Mutating a nanobody against a phage coil-containing protein

The target is a coil-containing protein from unclassified Caudoviricetes, possibly a single domain of it: MKTPNELRIDLAKSQRMKKTQEKWLHFCKRLEDAGCWNEKTEHEGCKIGDSVNFVESKSTSGGCISFSQRKGIAFAFGENNMVVMYRGEMKRIALGA

The starting nanobody, numbered sequentially like the target, is: EVQLVESGGGLVQPGGSLTLSCAASGFTLDDNDVAWYRQAPGKKRELVAGIADDGGTKSMDSVKGRFTISRDNAKNSVYLQMNSLRAEDTAVYYCATYVYRKGQPLAVWGQGTLVTVSS

Here is the predicted structure of the unmutated complex.
């Protein structure tokens, strides 16, 4: 059974992440060093590497906020939050109960 | 339990100001995206203002320059500062966010706080 960090490294090295591999490997190290992301490989059936629907609001260059459902990749699971990768960034999303 | 609680609504004269609060309990807001909505009698609920994970804020055109949204993570809360209030701002104001639960984004809404702008 691979550890959370081993799964994240596999994902970062995959063809899905080829263009940004060094950035994602750097994130893997940051998450491993933080410690709180090293126990869980999944939450409620969602596994590291799975597509995740989430909602974000984002400032645009025109000054508008857009509230949109987005699709990202599950990257880490902690006690109260998960991390989703979206467009080259880590997004932290609160876990409900 | 996961909930949001709005407060700070009340009766105010045109041109007045109010600060609304949105406090989270049962989960940690941190940098979660949060939005304020309002619903006037007989009208559809509309987005008023939002704050994103990067701290970016926005508001609808009709409240631009008058309403400001802010966040205080130490208090697990988001605020809506409303200045230069007008009669058309009369509505029940709600805050909302999304959490991940049971494989899906789950909307979390407060019960609402009434703002009445009347001379």
């Amino acid at each position: 059974m691979k550890t959370p960090n081993e799964l994240r490294i596999d994902l970062a090295k995959s063809q899905r992440m080829k263009k940004t591999q060094e950035k994602w490997l750097h994130f893997c190290k940051r998450l491993e060093d933080a410690g709180c992301w090293n126990e869980k490989t999944e939450h409620e059936g969602c596994k590291i590497g799975d597509s995740v629907n989430f909602v974000e609001s984002k400032s645009t260059s025109g000054g508008c906020i857009s509230f949109s459902q987005r699709k990202g990749i599950a990257f880490a699971f902690g006690e109260n939050n998960m991390v989703v990768m979206y467009r080259g960034e880590m997004k932290r999303i609160a876990l409900g109960a | 339990e996961v909930q949001l609680v709005e407060s700070g609504g009340g009766l105010v004269q045109p041109g007045g100001s109010l600060t609304l609060s949105c406090a989270a309990s049962g989960f940690t807001l941190d940098d979660n995206d949060v939005a304020w909505y309002r619903q006037a009698p007989g009208k559809k609920r509309e987005l008023v203002a939002g704050i994103a994970d990067d701290g970016g804020t926005k508001s609808m055109d009709s409240v631009k320059g008058r309403f400001t949204i802010s966040r205080d993570n130490a208090k697990n809360s988001v605020y809506l500062q409303m200045n230069s209030l007008r009669a058309e701002d009369t509505a029940v104001y709600y805050c909302a966010t999304y959490v991940y639960r049971k494989g899906q984004p789950l909307a979390v809404w407060g019960q609402g706080t009434l703002v009445t702008v009347s001379s």

All structures and binding outcomes here come from computed models of the complex, not from measurements.

Problem: The starting nanobody has no reliably predicted position on the target, so its contacts are unknown. What does F27Y/Y100P, in its CDR1 and CDR3 binding loops, do?

Solution: The mutant ranks lower and is dropped. It cannot be placed reliably either, so no contacts explain the result.

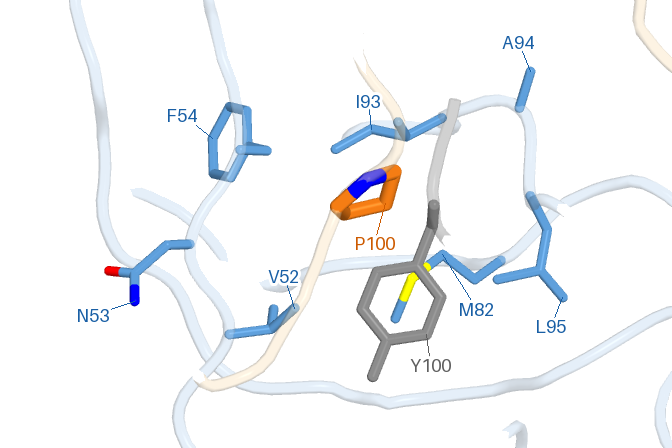
Y100P near target F54, M82 and I93, with the old side chain gray, the new one orange and target residues blue. In every panel, a dashed line is a polar contact in that particular model; the text goes by what most predictions agree on, which may be fewer bonds.

Problem: Nanobody V99 and R101, in CDR3, also have no known contacts. How does V99A/R101Q fare?

Solution: It is predicted to bind more weakly than the start. Some hydrophobic surface and a positive charge are gone, but with placement still uncertain, the cause is open.

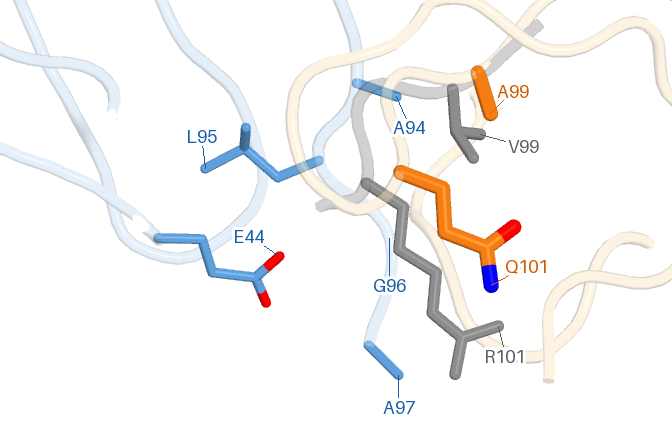
V99A/R101Q beside target E44 and A94 through A97.

Problem: What about G50F/V99Y, which puts aromatic rings at CDR2 and CDR3 positions whose partners are unknown?

Solution: This pair is expected to hurt, so the starting design stays. Again there is no dependable complex to interpret.

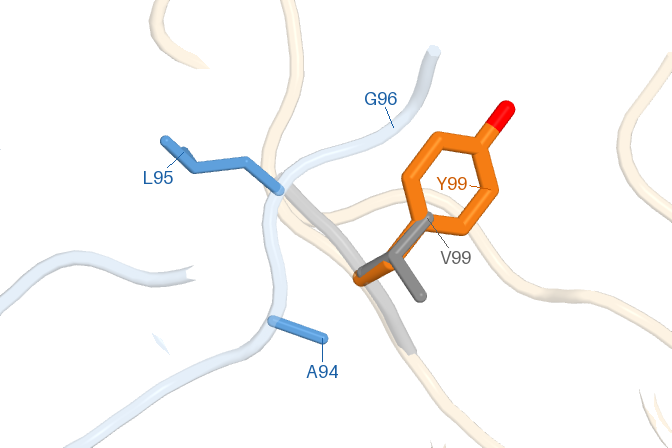
V99Y beside target A94, L95 and G96.

Problem: N32Q/A52L/Y100V/K102R changes all three loops, still with no contacts to go on. What happens?

Solution: The mutant is predicted to bind far more tightly and becomes the best design so far, now with a well-defined interface. Nanobody V100 nestles against target V52, F54, M82 and I93, while its backbone hydrogen-bonds to that of target A94 and G96. The new Q32 bonds to the backbone of target A94, L52 lies along target S57, K58 and S59, and R102 grazes target E44. Valine may fit the hydrophobic patch better than bulky tyrosine, though the four mutations share the credit.

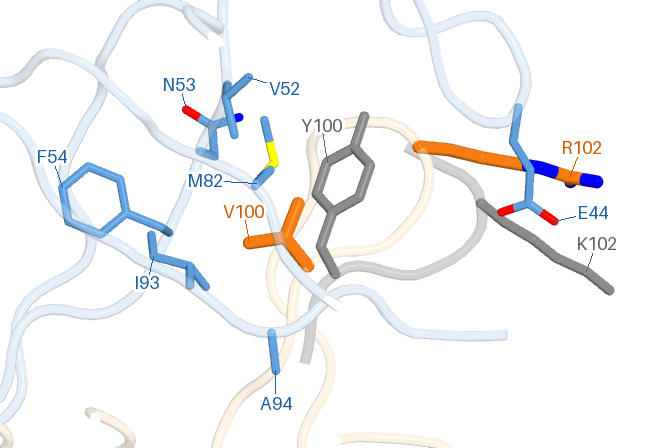
Y100V/K102R with target E44, V52, F54, M82 and I93.

Problem: Nanobody V100 occupies that patch, and R102 only brushes target E44. How does V100M/R102W compare?

Solution: It ranks lower and is set aside. M100 keeps the backbone bonds and reaches target L95 but loses target V52 and F54. W102 rests on target E44 and bonds to it through its own backbone. Elsewhere, nanobody D33 loses a hydrogen bond to target S57. The larger side chains may shift how the nanobody sits.

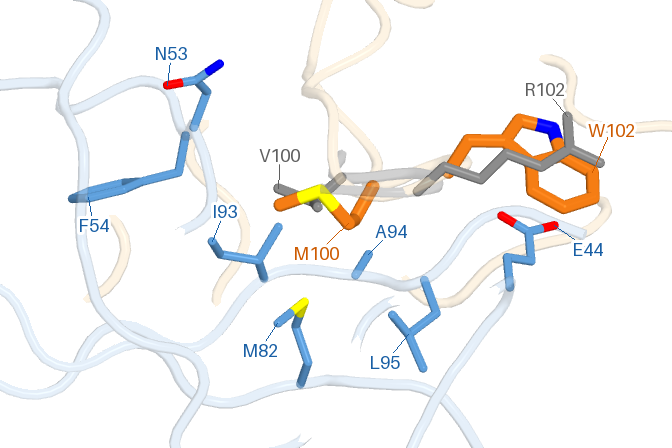
V100M/R102W with target E44, F54, M82, I93 and L95.

Problem: In the same CDR3 stretch as V100 and R102, V99 lies against target A94 through G96, and Q104 hydrogen-bonds to target N53. What does V99I/V100T/R102Y/Q104G do?

Solution: The mutant is far less likely to bind, by the model, and has no clear placement. Threonine brings a hydroxyl to the hydrophobic patch and glycine removes a bonding side chain, so either could contribute.

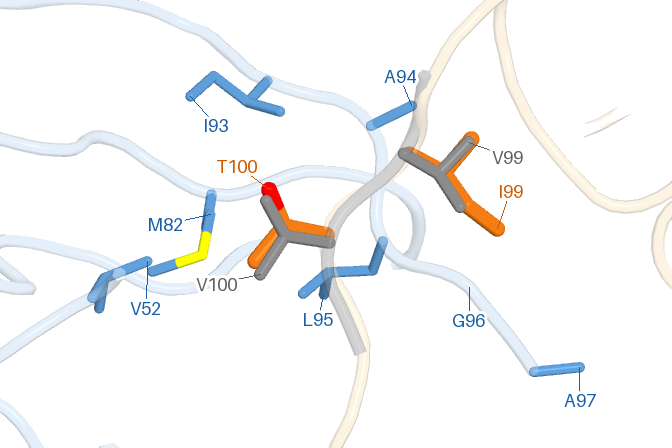
V99I/V100T laid onto the earlier design's pose, near target V52, M82 and I93 through A97.

Problem: Q32 in CDR1 bonds to the backbone of target A94, and Y98 in CDR3 leans on target V55. What is the effect of Q32M/Y98V?

Solution: It is predicted to be very damaging, and the complex is no longer well defined. Methionine lacks glutamine's bonding amide and valine has less reach than tyrosine, so both contacts may suffer.

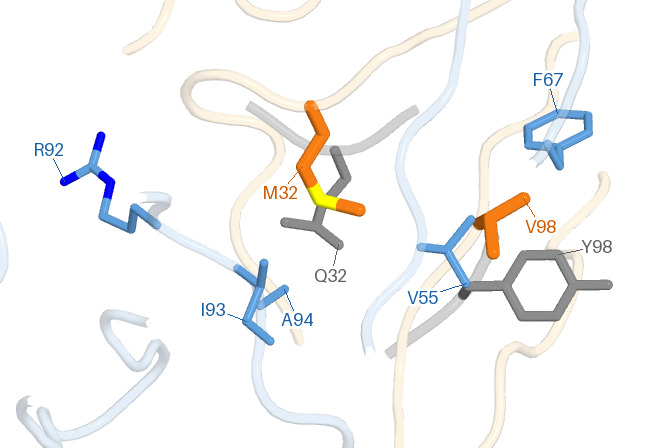
Q32M/Y98V with target V55, F67 and A94.

Problem: G50 in CDR2 scarcely meets target I65, while G103 in CDR3 pairs backbone to backbone with target N53. How does G50Q/G103I fare?

Solution: It ranks far lower, with no trustworthy pose. A branched side chain at 103 might crowd the backbone pairing or disfavor the loop's turn, although G50Q could also be responsible.

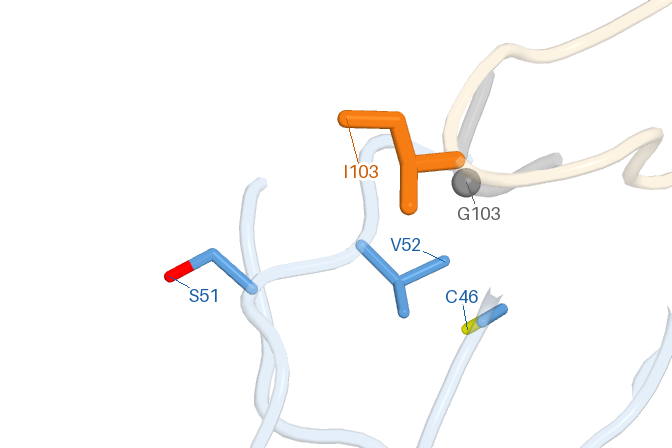
G103I near target C46, S51 and V52.

Problem: The nanobody's own S59, in CDR2, has no steady partner, while its Q104 touches and bonds to target N53. What follows from S59Y/Q104G?

Solution: Predicted binding is much weaker, and the model cannot settle on a placement. Losing the glutamine contact and loosening CDR3 is a plausible cause, but the added tyrosine cannot be ruled out.

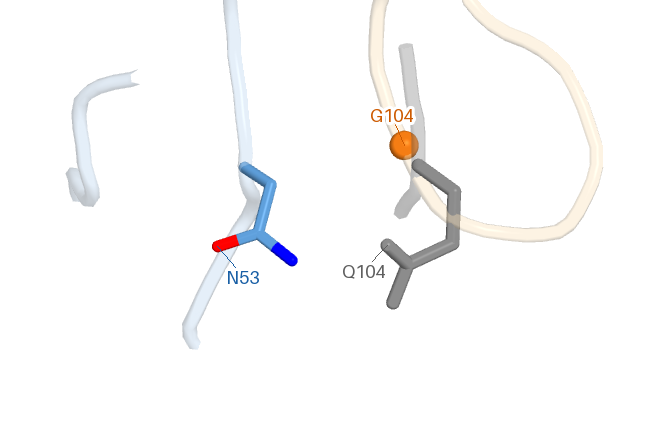
Q104G beside target N53.

Problem: In CDR2, L52 lies along target S57, K58 and S59, and D53 forms a salt bridge with target K91. What does L52I/D53S do?

Solution: The pair is expected to help and is carried forward in the best design so far. I52 keeps leucine's contacts and adds target I65. S53 gives up the salt bridge but hydrogen-bonds to target S57 through both backbone and side chain, while nanobody K58 leaves target S59. A closer fit to this target strand may outweigh the losses.

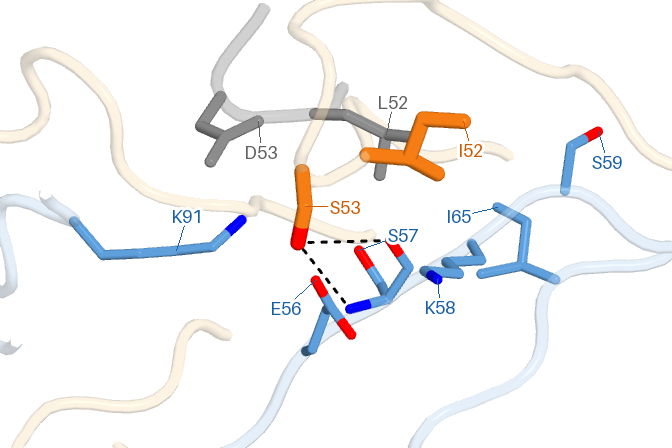
L52I/D53S with target S57, K58, S59, I65 and K91.

Problem: Nanobody V100 sits in the hydrophobic patch, and G103 pairs with the backbone of target N53. How does V100T/G103R compare?

Solution: The mutant ranks far lower. Both positions keep their backbone bonds, and R103 even gains a salt bridge to target D50. However, T100 retains only target I93 from the patch. Threonine is about valine's size but polar, which suggests that hydrophobic contact here is worth more than the new charge pair, though the arginine may carry its own cost.

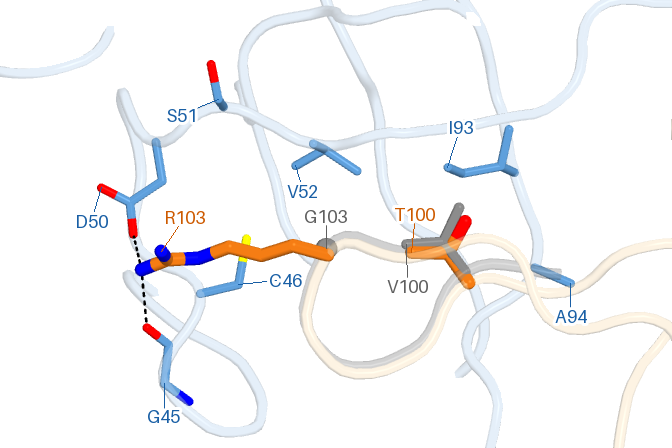
V100T/G103R with target C46, D50, V52 and I93.

Problem: Nanobody I52 touches target S57 through S59 and I65, and Q104 bonds to target N53. What happens with I52L/Q104G?

Solution: Binding becomes far less likely, by the model, and the pose is uncertain. Leucine at 52 supports a clear interface in an earlier design, so suspicion falls mainly on Q104G.

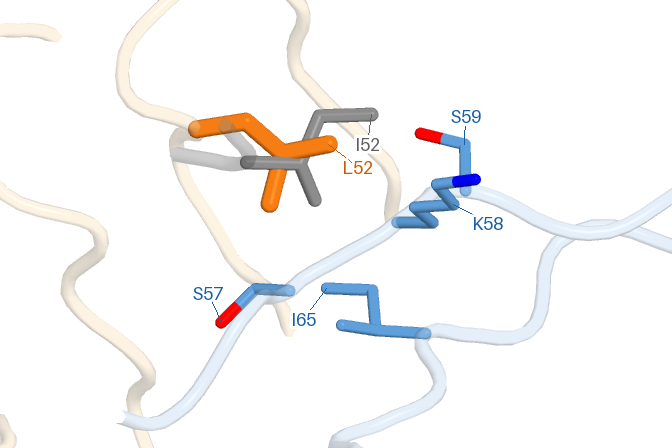
I52L with target S57, K58, S59 and I65.

Problem: In CDR3, R101 makes a salt bridge with target E44 and bonds to the backbone of target A97. Nanobody P105 rests against target N53, F54, V55 and Q69. What about R101Y/P105Y?

Solution: These mutations are expected to hurt badly, leaving no dependable complex. Tyrosine supplies neither arginine's charge nor proline's backbone restraint, and either loss may matter.

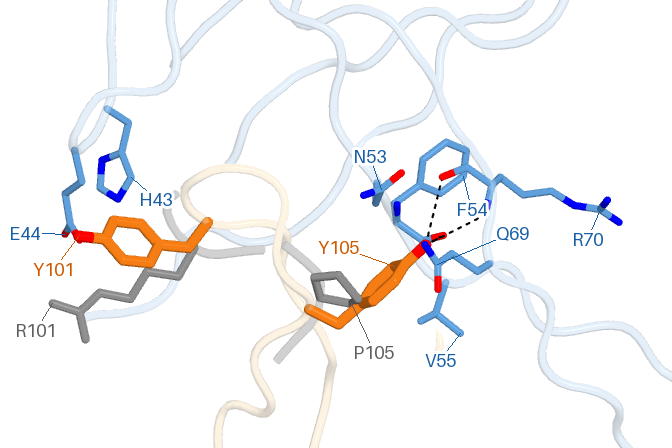
R101Y/P105Y with target E44, N53, F54, V55 and Q69.

Problem: D31 in CDR1 forms a salt bridge with target R92, and I52 in CDR2 covers target S57 through S59 and I65. How does D31S/I52F fare?

Solution: It is predicted to be advantageous and becomes the best design so far. S31 touches target R92 without the salt bridge, F52 keeps isoleucine's partners, and nanobody S53 loses its bonds to target S57. The ring may cover that surface more fully, but the contacts alone do not explain the gain.

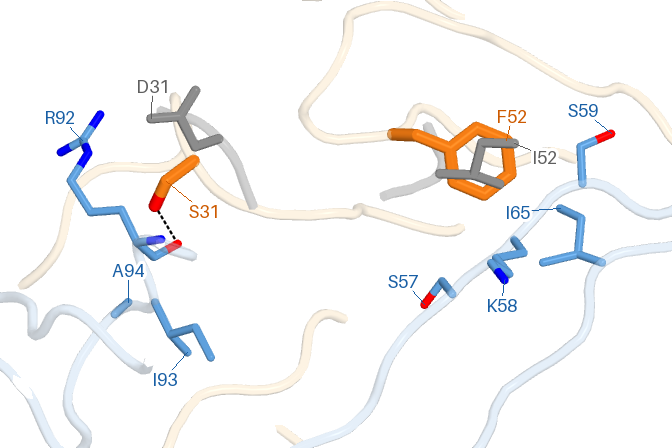
D31S/I52F with target S57 through S59, I65 and R92.

Problem: Nanobody Y98 and P105 both meet target V55, and the proline also touches target N53, F54 and Q69. What does Y98W/P105H do?

Solution: The mutant is predicted to bind far more weakly. W98 adds target F67, and H105 bonds to the backbone of target N53 and V55. Meanwhile nanobody V2, F27 and D30 lose their respective contacts with target G96, A94 and R92. The larger rings may tilt the nanobody, gaining local contacts at the expense of distant ones.

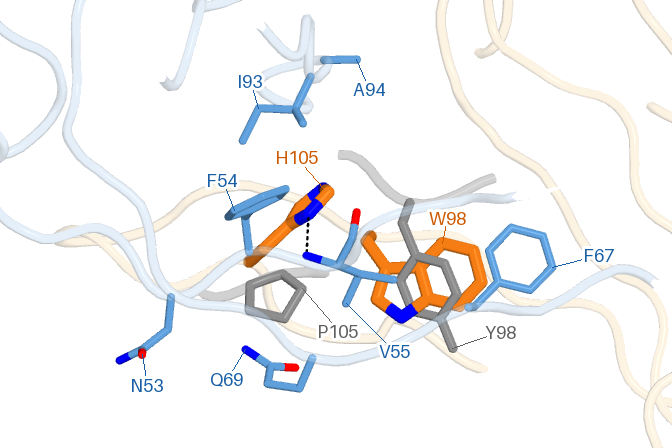
Y98W/P105H with target N53, F54, V55, F67 and I93.

Problem: Nanobody S31, Y98, V100 and Q104 touch the target at R92, V55, the hydrophobic patch and N53, respectively. What is the effect of S31Y/Y98L/V100E/Q104A?

Solution: It is predicted to be highly damaging, and no clear pose emerges. Burying glutamate's charge in the patch is a likely problem, though four simultaneous mutations blur the cause.

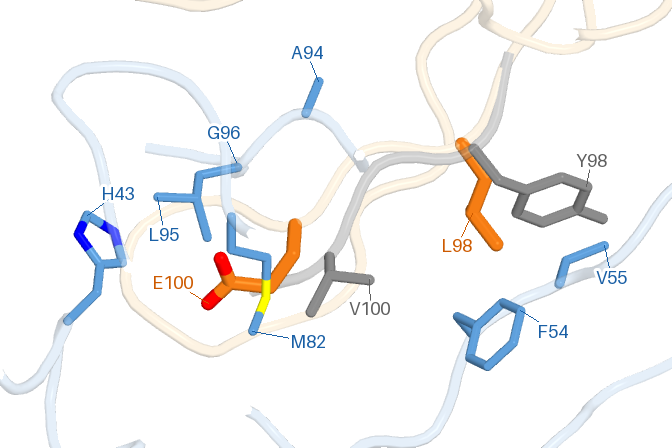
Y98L/V100E laid onto the earlier design's pose, near target F54, V55 and M82.

Problem: D33 in CDR1 bonds to target S57, nanobody Y98 and P105 share target V55, and R102 now forms a salt bridge with target E44. How does D33S/Y98F/R102K/P105K compare?

Solution: It ranks far lower and cannot be placed with confidence. Y98F and R102K are chemically mild, so losing the aspartate or replacing rigid proline with charged lysine seems the likelier cause.

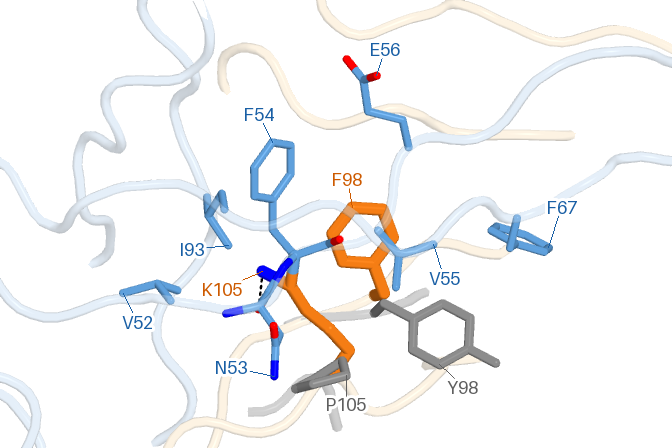
Y98F/P105K with target N53, F54, V55 and F67.

Problem: Nanobody S31 touches target R92, F52 covers target S57 through S59 and I65, and V100 and P105 both meet target F54. What happens with S31E/F52T/V100L/P105T?

Solution: Much weaker binding is predicted, with no reliable placement. Leucine keeps position 100 hydrophobic but alters its shape, and the threonines replace two rings, so packing may suffer at several sites.

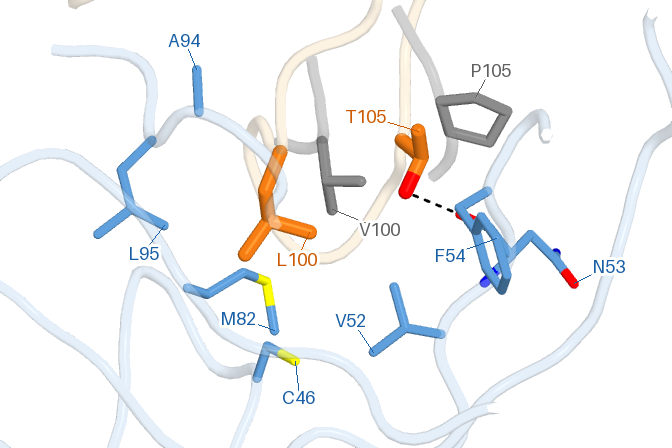
V100L/P105T with target V52, N53, F54 and M82.

Problem: D30 in CDR1 and R102 in CDR3 form salt bridges with target R92 and E44, respectively. What does D30E/R102S do?

Solution: The pair is expected to hurt and is not kept. E30 has no steady contact despite keeping the charge, S102 bonds only to the backbone of target E44, and nanobody P105 loses target Q69. The two missing salt bridges probably account for the drop.

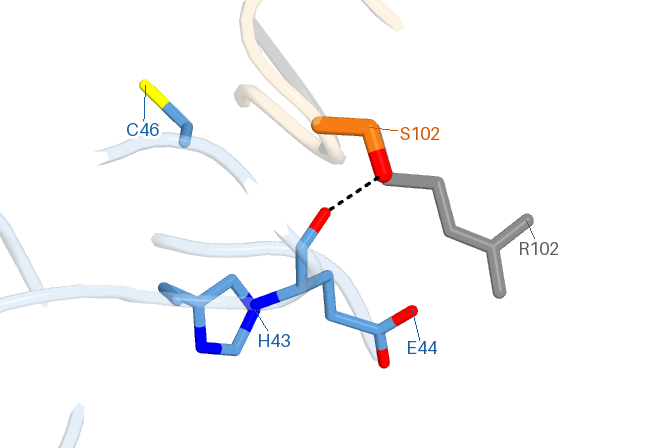
R102S with target H43, E44 and C46.

The best design overall carries D31S/N32Q/A52F/D53S/Y100V/K102R and ranks far higher than the start, with a confidently predicted interface: EVQLVESGGGLVQPGGSLTLSCAASGFTLDSQDVAWYRQAPGKKRELVAGIFSDGGTKSMDSVKGRFTISRDNAKNSVYLQMNSLRAEDTAVYYCATYVVRRGQPLAVWGQGTLVTVSS

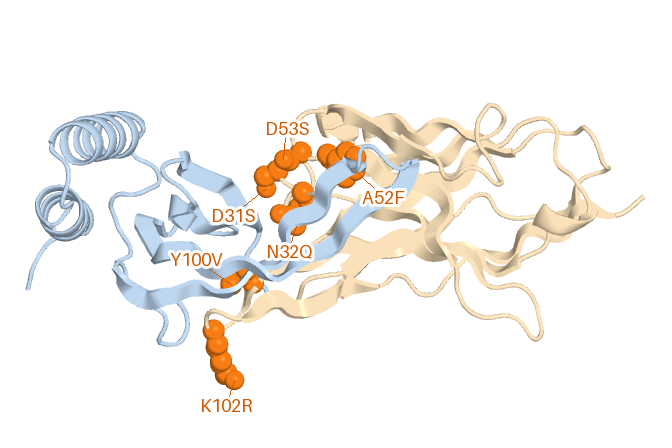
The whole final complex, with the target pale blue, the nanobody pale orange and side chains that differ from the start as orange spheres.

The predictions favor a binder whose CDR3 combines backbone hydrogen bonds with close hydrophobic packing. At its center is a compact, nonpolar valine at 100, against target V52, F54, M82 and I93. Around it, the favored loop keeps Y98 and P105 on target V55, V99 along the target's C-terminal tail, and G103 and Q104 bonded to target N53. Arginines at 101 and 102 pair with target E44.

In CDR1, the models favor D30 opposite target R92, with polar Q32 and D33 bonding to target A94 and S57. In CDR2, they favor a sizeable hydrophobic residue at 52, phenylalanine in the best design, over target S57 through S59 and I65. Nanobody L47, K58 and M60 also gather around target I65.

Because every mutant combines mutations, these single-position preferences remain inferences. The predictions argue against polar or longer side chains at 100, bulk at 103, glycine at 104, and replacing Y98 or P105. Salt bridges from nanobody positions 31 and 53 appear dispensable, and new contacts seem a poor trade when they pull the binder off the hydrophobic patch or the target's C-terminal stretch.